An arginine on a β-strand stands at the centre of this site, offering a positive tip for acidic partners and a long stem for flat rings to lie against. It belongs to a DUF6188 family protein from Rhodococcus fascians, and the binder is a nanobody of 117 residues. All structures and binding effects described here are predicted by computer, not measured at the bench.

Target sequence: MTGPLRALISRSVTAVDVGCTLVLRTSGGYEILVESTLSASGSETDELEGSRYEHASNPLNFVGRVIEQARVSDDGALRLMFNDGTTLVAPADPDYEAWTISGPGGAMVVSMPGGGLAIWD

Starting nanobody: QVQLVESGGGLVQSGDSLRLSCTASGRIFSILDMGWYRQAPGKRRELVADIDRDGDTVYADSVKGRFTISRDNTKDTVYLQMNSLKPEDTAVYYCNAYDFREEEDYWGKGTQVTVSS

Numbering runs sequentially along each chain, without an antibody scheme. The central arginine, target R71, begins against binder Y98 and forms a salt bridge with binder D105. Target R6, on a helix, pairs with the CDR2 aspartates D50 and D52, while the nanobody framework meets target E68, Q69 and D84. Each mutant is compared with the parent sequence, the best design up to that point.

## Mutant 1: two CDR3 rings

Changing Y to F at position 98 and F to Y at position 100 gives a large predicted loss. In the parent, binder Y98 rests against target R71 and F100 has no stable partner. The mutant cannot be placed reliably on the target, so contacts offer no explanation, and both mutations are dropped.

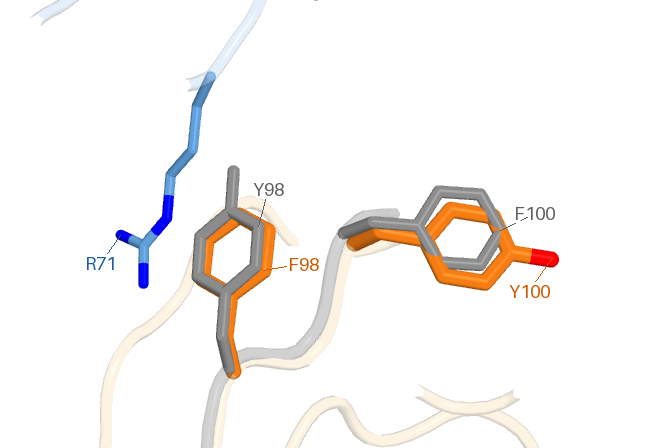
Y to F at 98 and F to Y at 100, overlaid on the parent's pose near R71, with old side chains gray, new ones orange and target residues blue. These views use one predicted model apiece and draw its polar contacts as dashes; the text follows the consensus of the predictions, so the two can differ.

## Mutant 2: charge in CDR2

With D to R at position 54, the nanobody is predicted to bind much more weakly. Binder D54 makes no lasting target contact, and the mutant has no dependable pose. Adding positive charge to a loop that receives target R6 may be unfavorable, but this is only an inference. The aspartate stays.

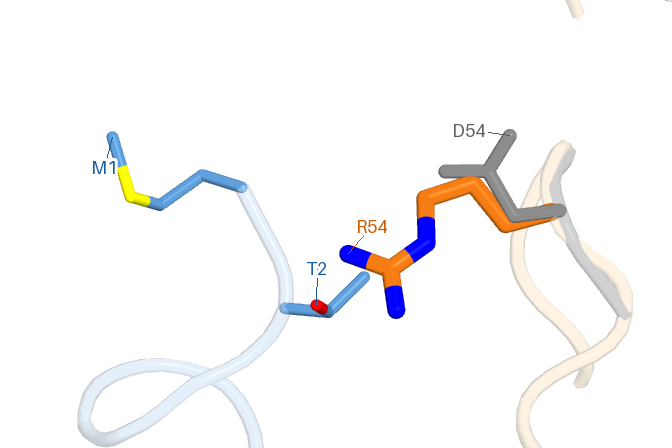
D to R at 54, overlaid on the parent's pose near target M1 and T2.

## Mutant 3: positions 100 and 103

F to Y at position 100 with E to P at position 103 makes the modelled interface deteriorate sharply. Binder E103 lies against target S73 and hydrogen-bonds to the backbone of D74, a bond that a proline side chain cannot make. With the mutant's placement uncertain, neither mutation can be singled out, and the parent stands.

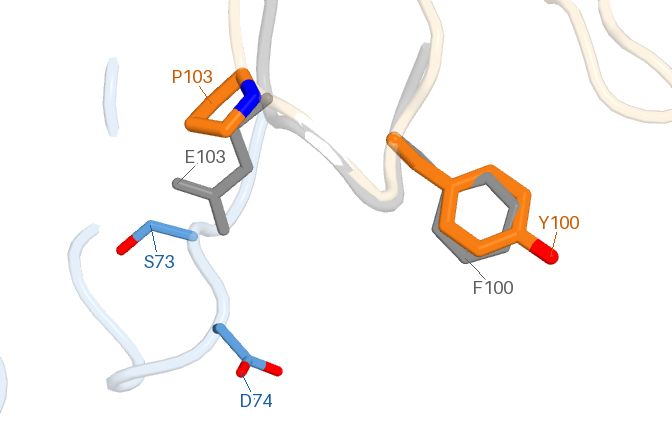
E to P at 103 and F to Y at 100, overlaid on the parent's pose near target S73 and D74.

## Mutant 4: positions 59 and 100

Y to L at position 59 and F to Y at position 100 bring a predicted gain. In CDR2, leucine only grazes target S10, as tyrosine did, and neither ring at 100 has a steady partner. The contacts do not explain the result, although it shows that Y100 is not harmful in every setting. This mutant becomes the parent sequence.

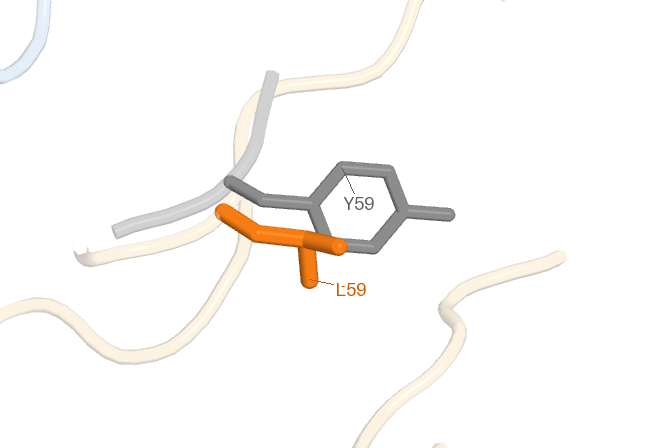
Y to L at 59, with no target residue near enough to be drawn.

## Mutant 5: positions 98 and 105

The mutant with Y to F at position 98 and D to S at position 105 is predicted to bind more weakly. The ring at 98 still lies against target R71. Binder S105 gives up the aspartate's salt bridge to R71, which pairs instead with D33 of CDR1, and only brushes target Q69. Serine may be too short to be useful here, though the two mutations are not separated. Neither is kept.

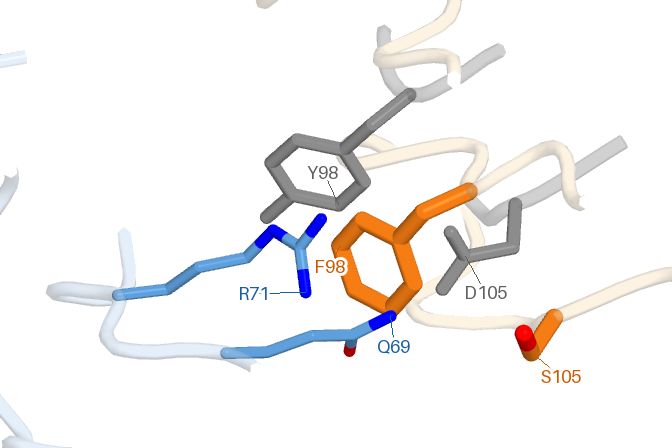
Y to F at 98 and D to S at 105, with target Q69 and R71.

## Mutant 6: an amide at 105

D to N at position 105, on its own, improves the modelled interface. Again binder D33 takes over the salt bridge to target R71, but asparagine also hydrogen-bonds to target Q69. Binder E103 shifts its hydrogen bond from the backbone of target D74 to S73, escaping D74's negative charge. The amide probably helps by finding a new partner while R71 stays paired. N105 joins the parent sequence.

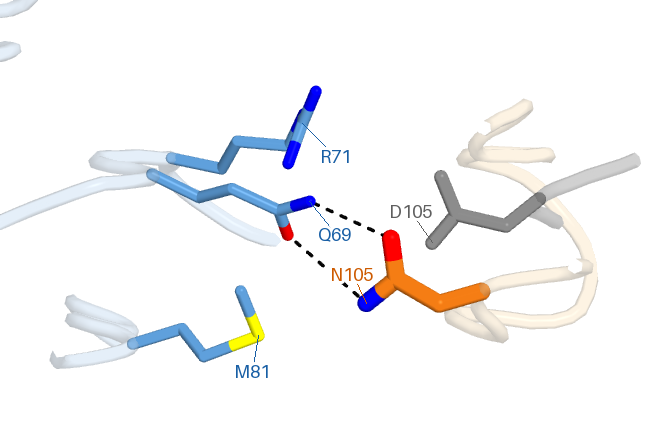
D to N at 105, with target Q69, R71 and M81.

## Mutant 7: positions 33 and 98

A large predicted loss follows D to F at position 33 and Y to W at position 98. Binder F33 lies against target R6 and R71 but cannot form the aspartate's salt bridge, while W98 keeps the ring contact with R71. Binder D50 picks up R71, yet D52 loses hold of R6. The added bulk seems to disturb the charge pairing around both arginines, and the parent is retained.

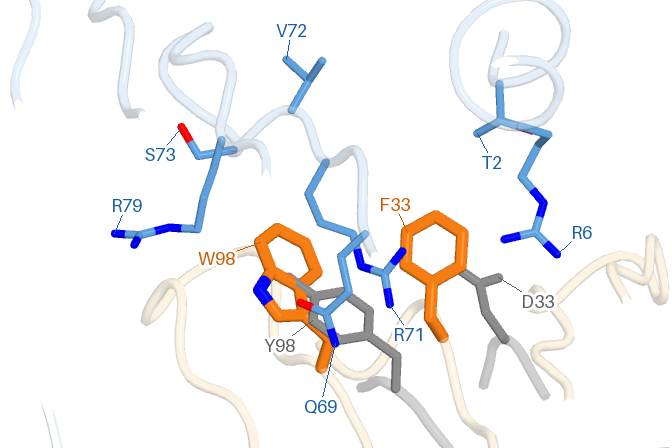
D to F at 33 and Y to W at 98, with target residues including R6, Q69 and R71.

## Mutant 8: positions 51 and 100

Changing I to Y at position 51 and Y to D at position 100 weakens predicted binding. In CDR2, the slight contact of I51 with target R6 disappears. Binder Y100 only skims target D74, whereas D100 sets a negative charge beside that acid. Repulsion is a plausible cause, though position 51 may contribute. Both mutations are discarded.

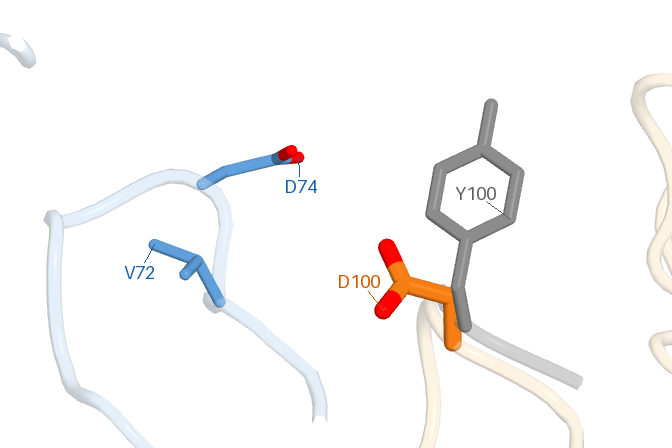
Y to D at 100, with target V72 and D74.

## Mutant 9: positions 52 and 98

The modelled interface deteriorates greatly with D to N at position 52 and Y to R at position 98. Binder N52 still touches target R6 but loses the salt bridge. R98 trades the ring contact with target R71 for contact with Q69, bringing positive charge close to both R6 and R71. Binder E102 gains a backbone hydrogen bond to R71, but the D33 bridge to R71, the D56 bridge to R6 and the E103 bond to S73 vanish. Both mutations appear to work against the site's positive charge, and neither is kept.

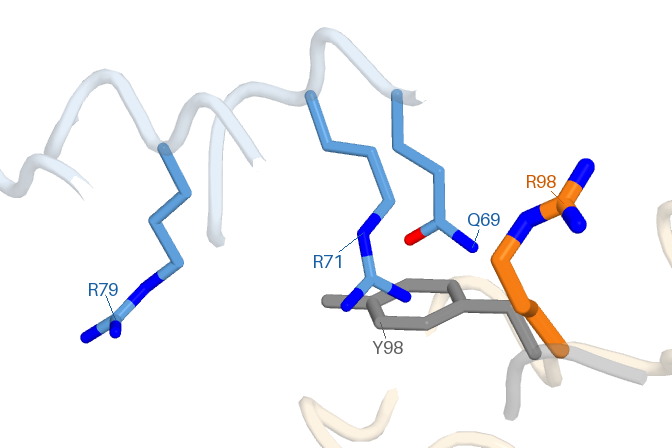
Y to R at 98, with target Q69, R71 and R79.

## Mutant 10: proline in CDR2

R to P at position 53 produces a predicted loss. A faint contact with target M1 goes, and binder D33 settles against target R71. These small shifts hardly explain the result; proline may strain the loop carrying D52 and D56. R53 remains.

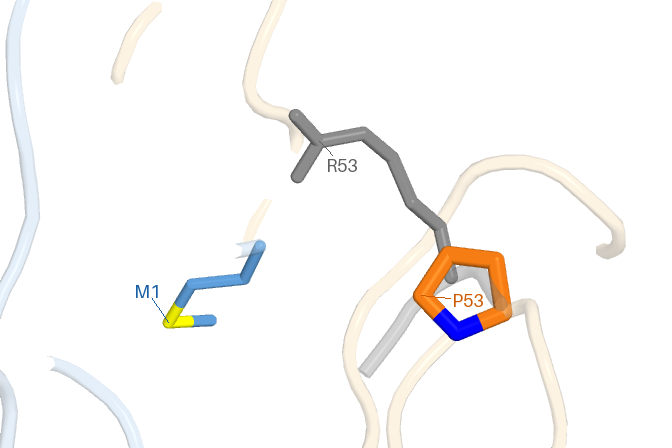
R to P at 53, with target M1.

## Mutant 11: positions 101 and 103

With R to S at position 101 and E to P at position 103, the nanobody is predicted to bind more tightly. Binder R101 had no steady partner, and S101 lightly touches target D74. P103 exchanges a hydrogen bond to target S73 for close contact with S73 and R79. Binder D33 and Y100 now rest against R71, and D50 forms a salt bridge with it. The same proline was part of the large predicted loss in mutant 3, so its surroundings seem to matter. Both mutations enter the parent sequence.

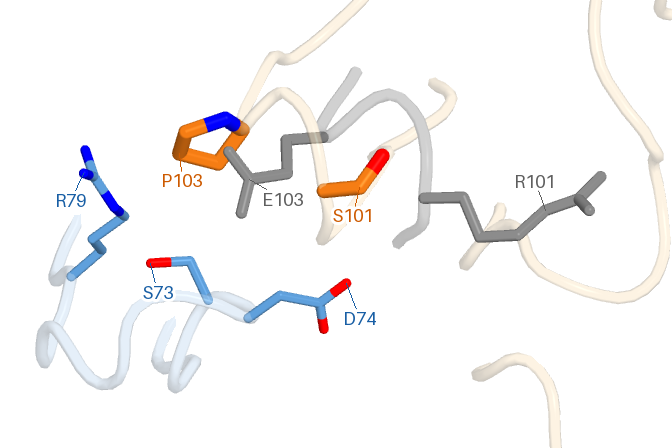
E to P at 103 and R to S at 101, with target S73, D74 and R79.

## Mutant 12: leucine at 103

P to L at position 103 makes the modelled interface deteriorate. Leucine scarcely reaches target S73 and leaves R79, and the backbone hydrogen bond between binder Y100 and target D74 is lost. This suggests that, in this parent, proline shapes the loop as well as touching the target. P103 stays.

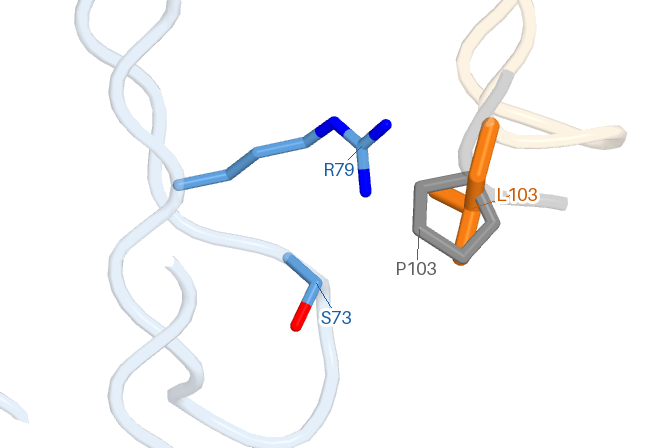
P to L at 103, with target S73 and R79.

## Mutant 13: arginine at 98

Made alone, Y to R at position 98 leads to weaker predicted binding. Binder R98 lies against target Q69 and R71, with its charge near R6 and R71, and binder D33 and D50 lose their salt bridges to R71. New backbone hydrogen bonds from binder D99 and E102 to R71, and a bridge from binder R45 to target E68, evidently do not compensate. Crowding of positive charges is the likely cost, and the parent is unchanged.

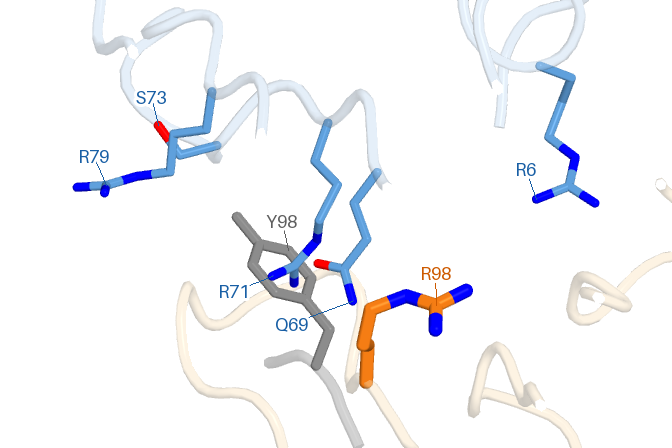
Y to R at 98, with target residues including R6, Q69 and R71.

## Mutant 14: positions 50 and 96

D to R at position 50 and N to Q at position 96 cause a large predicted loss. In the parent, binder D50 bridges target R6 and R71, while N96 just reaches Q69. The mutant has no trustworthy pose. Reversing a charge between two arginines is the obvious suspect, but the glutamine is not tested alone. Both are set aside.

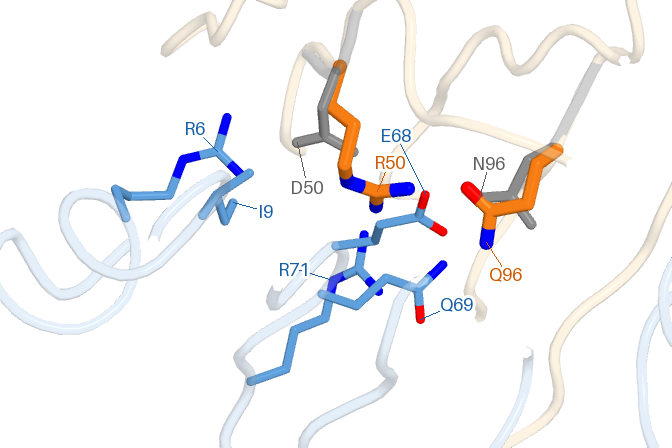
D to R at 50 and N to Q at 96, overlaid on the parent's pose near target R6, Q69 and R71.

## Mutant 15: positions 98 and 104

Y to F at position 98 with E to K at position 104 yields a predicted gain. Phenylalanine lies against target R71 as tyrosine did, and neither residue at 104 holds a target contact. The contacts leave the gain unexplained, and F98 also appeared in mutants 1 and 5, so it cannot take the credit alone. The pair is carried forward.

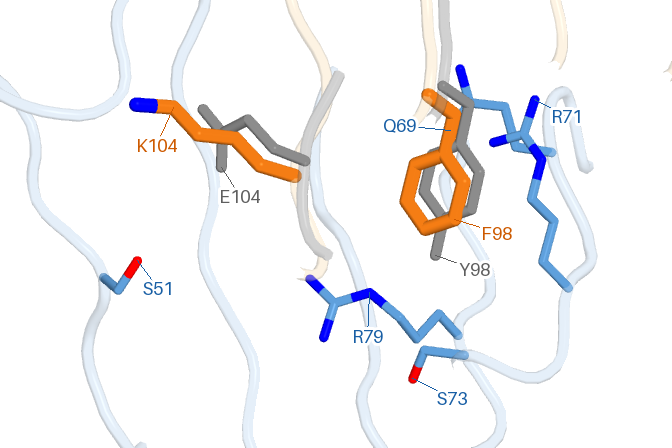
Y to F at 98 and E to K at 104, with target residues including Q69, R71 and R79.

## Mutant 16: rings at 98 and 100

The mutant with F to Y at position 98 and Y to H at position 100 is predicted to bind more weakly. Both rings still touch target R71, but binder H100 lacks the tyrosine's contact with V72 and its backbone hydrogen bond to D74. Binder R45 gains a salt bridge to target E68. The smaller ring may seat the loop less well, though position 98 could also contribute. The parent is retained.

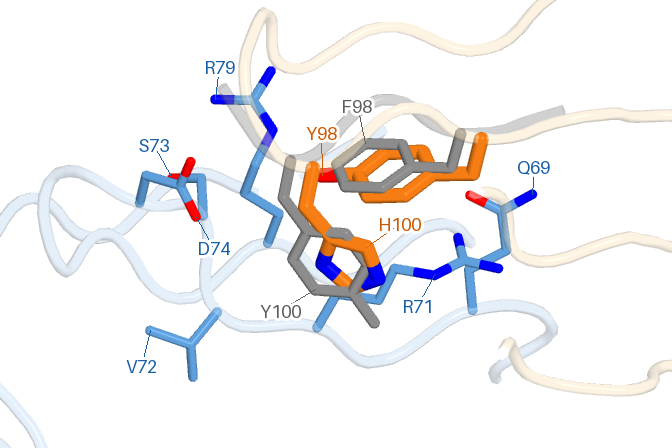
Y to H at 100 and F to Y at 98, with target residues including R71, V72 and D74.

## The resulting nanobody

Mutant 15 is the best design overall, with a confidently modelled interface and far tighter predicted binding than the start. It carries L59, F98, Y100, S101, P103, K104 and N105.

Final sequence: QVQLVESGGGLVQSGDSLRLSCTASGRIFSILDMGWYRQAPGKRRELVADIDRDGDTVLADSVKGRFTISRDNTKDTVYLQMNSLKPEDTAVYYCNAFDYSEPKNYWGKGTQVTVSS

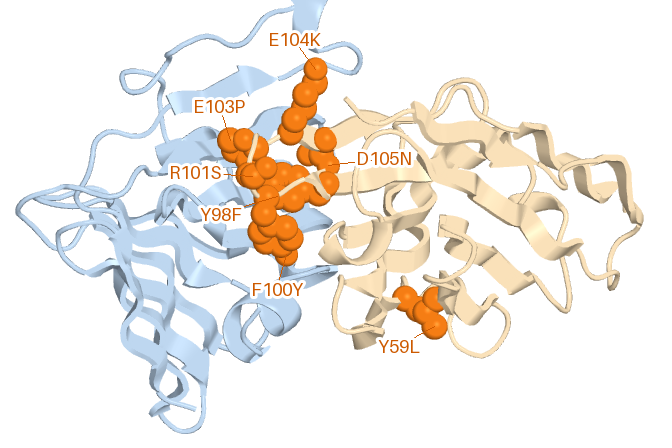
The final complex, with the target pale blue, the binder pale orange and side chains that differ from the start as orange spheres.

## What the target asks of a binder

The predictions favor acids and rings around the target's arginines. Binder D33 and D50 pair with R71, and D50, D52 and D56 with R6. Aromatic F98 and Y100 lie against R71, with Y100 also touching V72 and bonding to the backbone of D74. In this loop, proline at 103 suits target S73 and R79, and asparagine at 105 joins N96 and Y37 in hydrogen-bonding to Q69.

The remaining contacts come from positions never varied: binder Y37 and L47 at target E68, Y37 and W107 at M81, V58 at I9, and R44 at D84.

The models disfavor arginine at 54 or 98, proline at 53 and leucine at 103. Paired mutations also caution against removing the acids at 33, 50 or 52, or placing an acid at 100 beside target D74. Several substitutions appear in both predicted gains and losses, so each is best judged together with the sequence around it.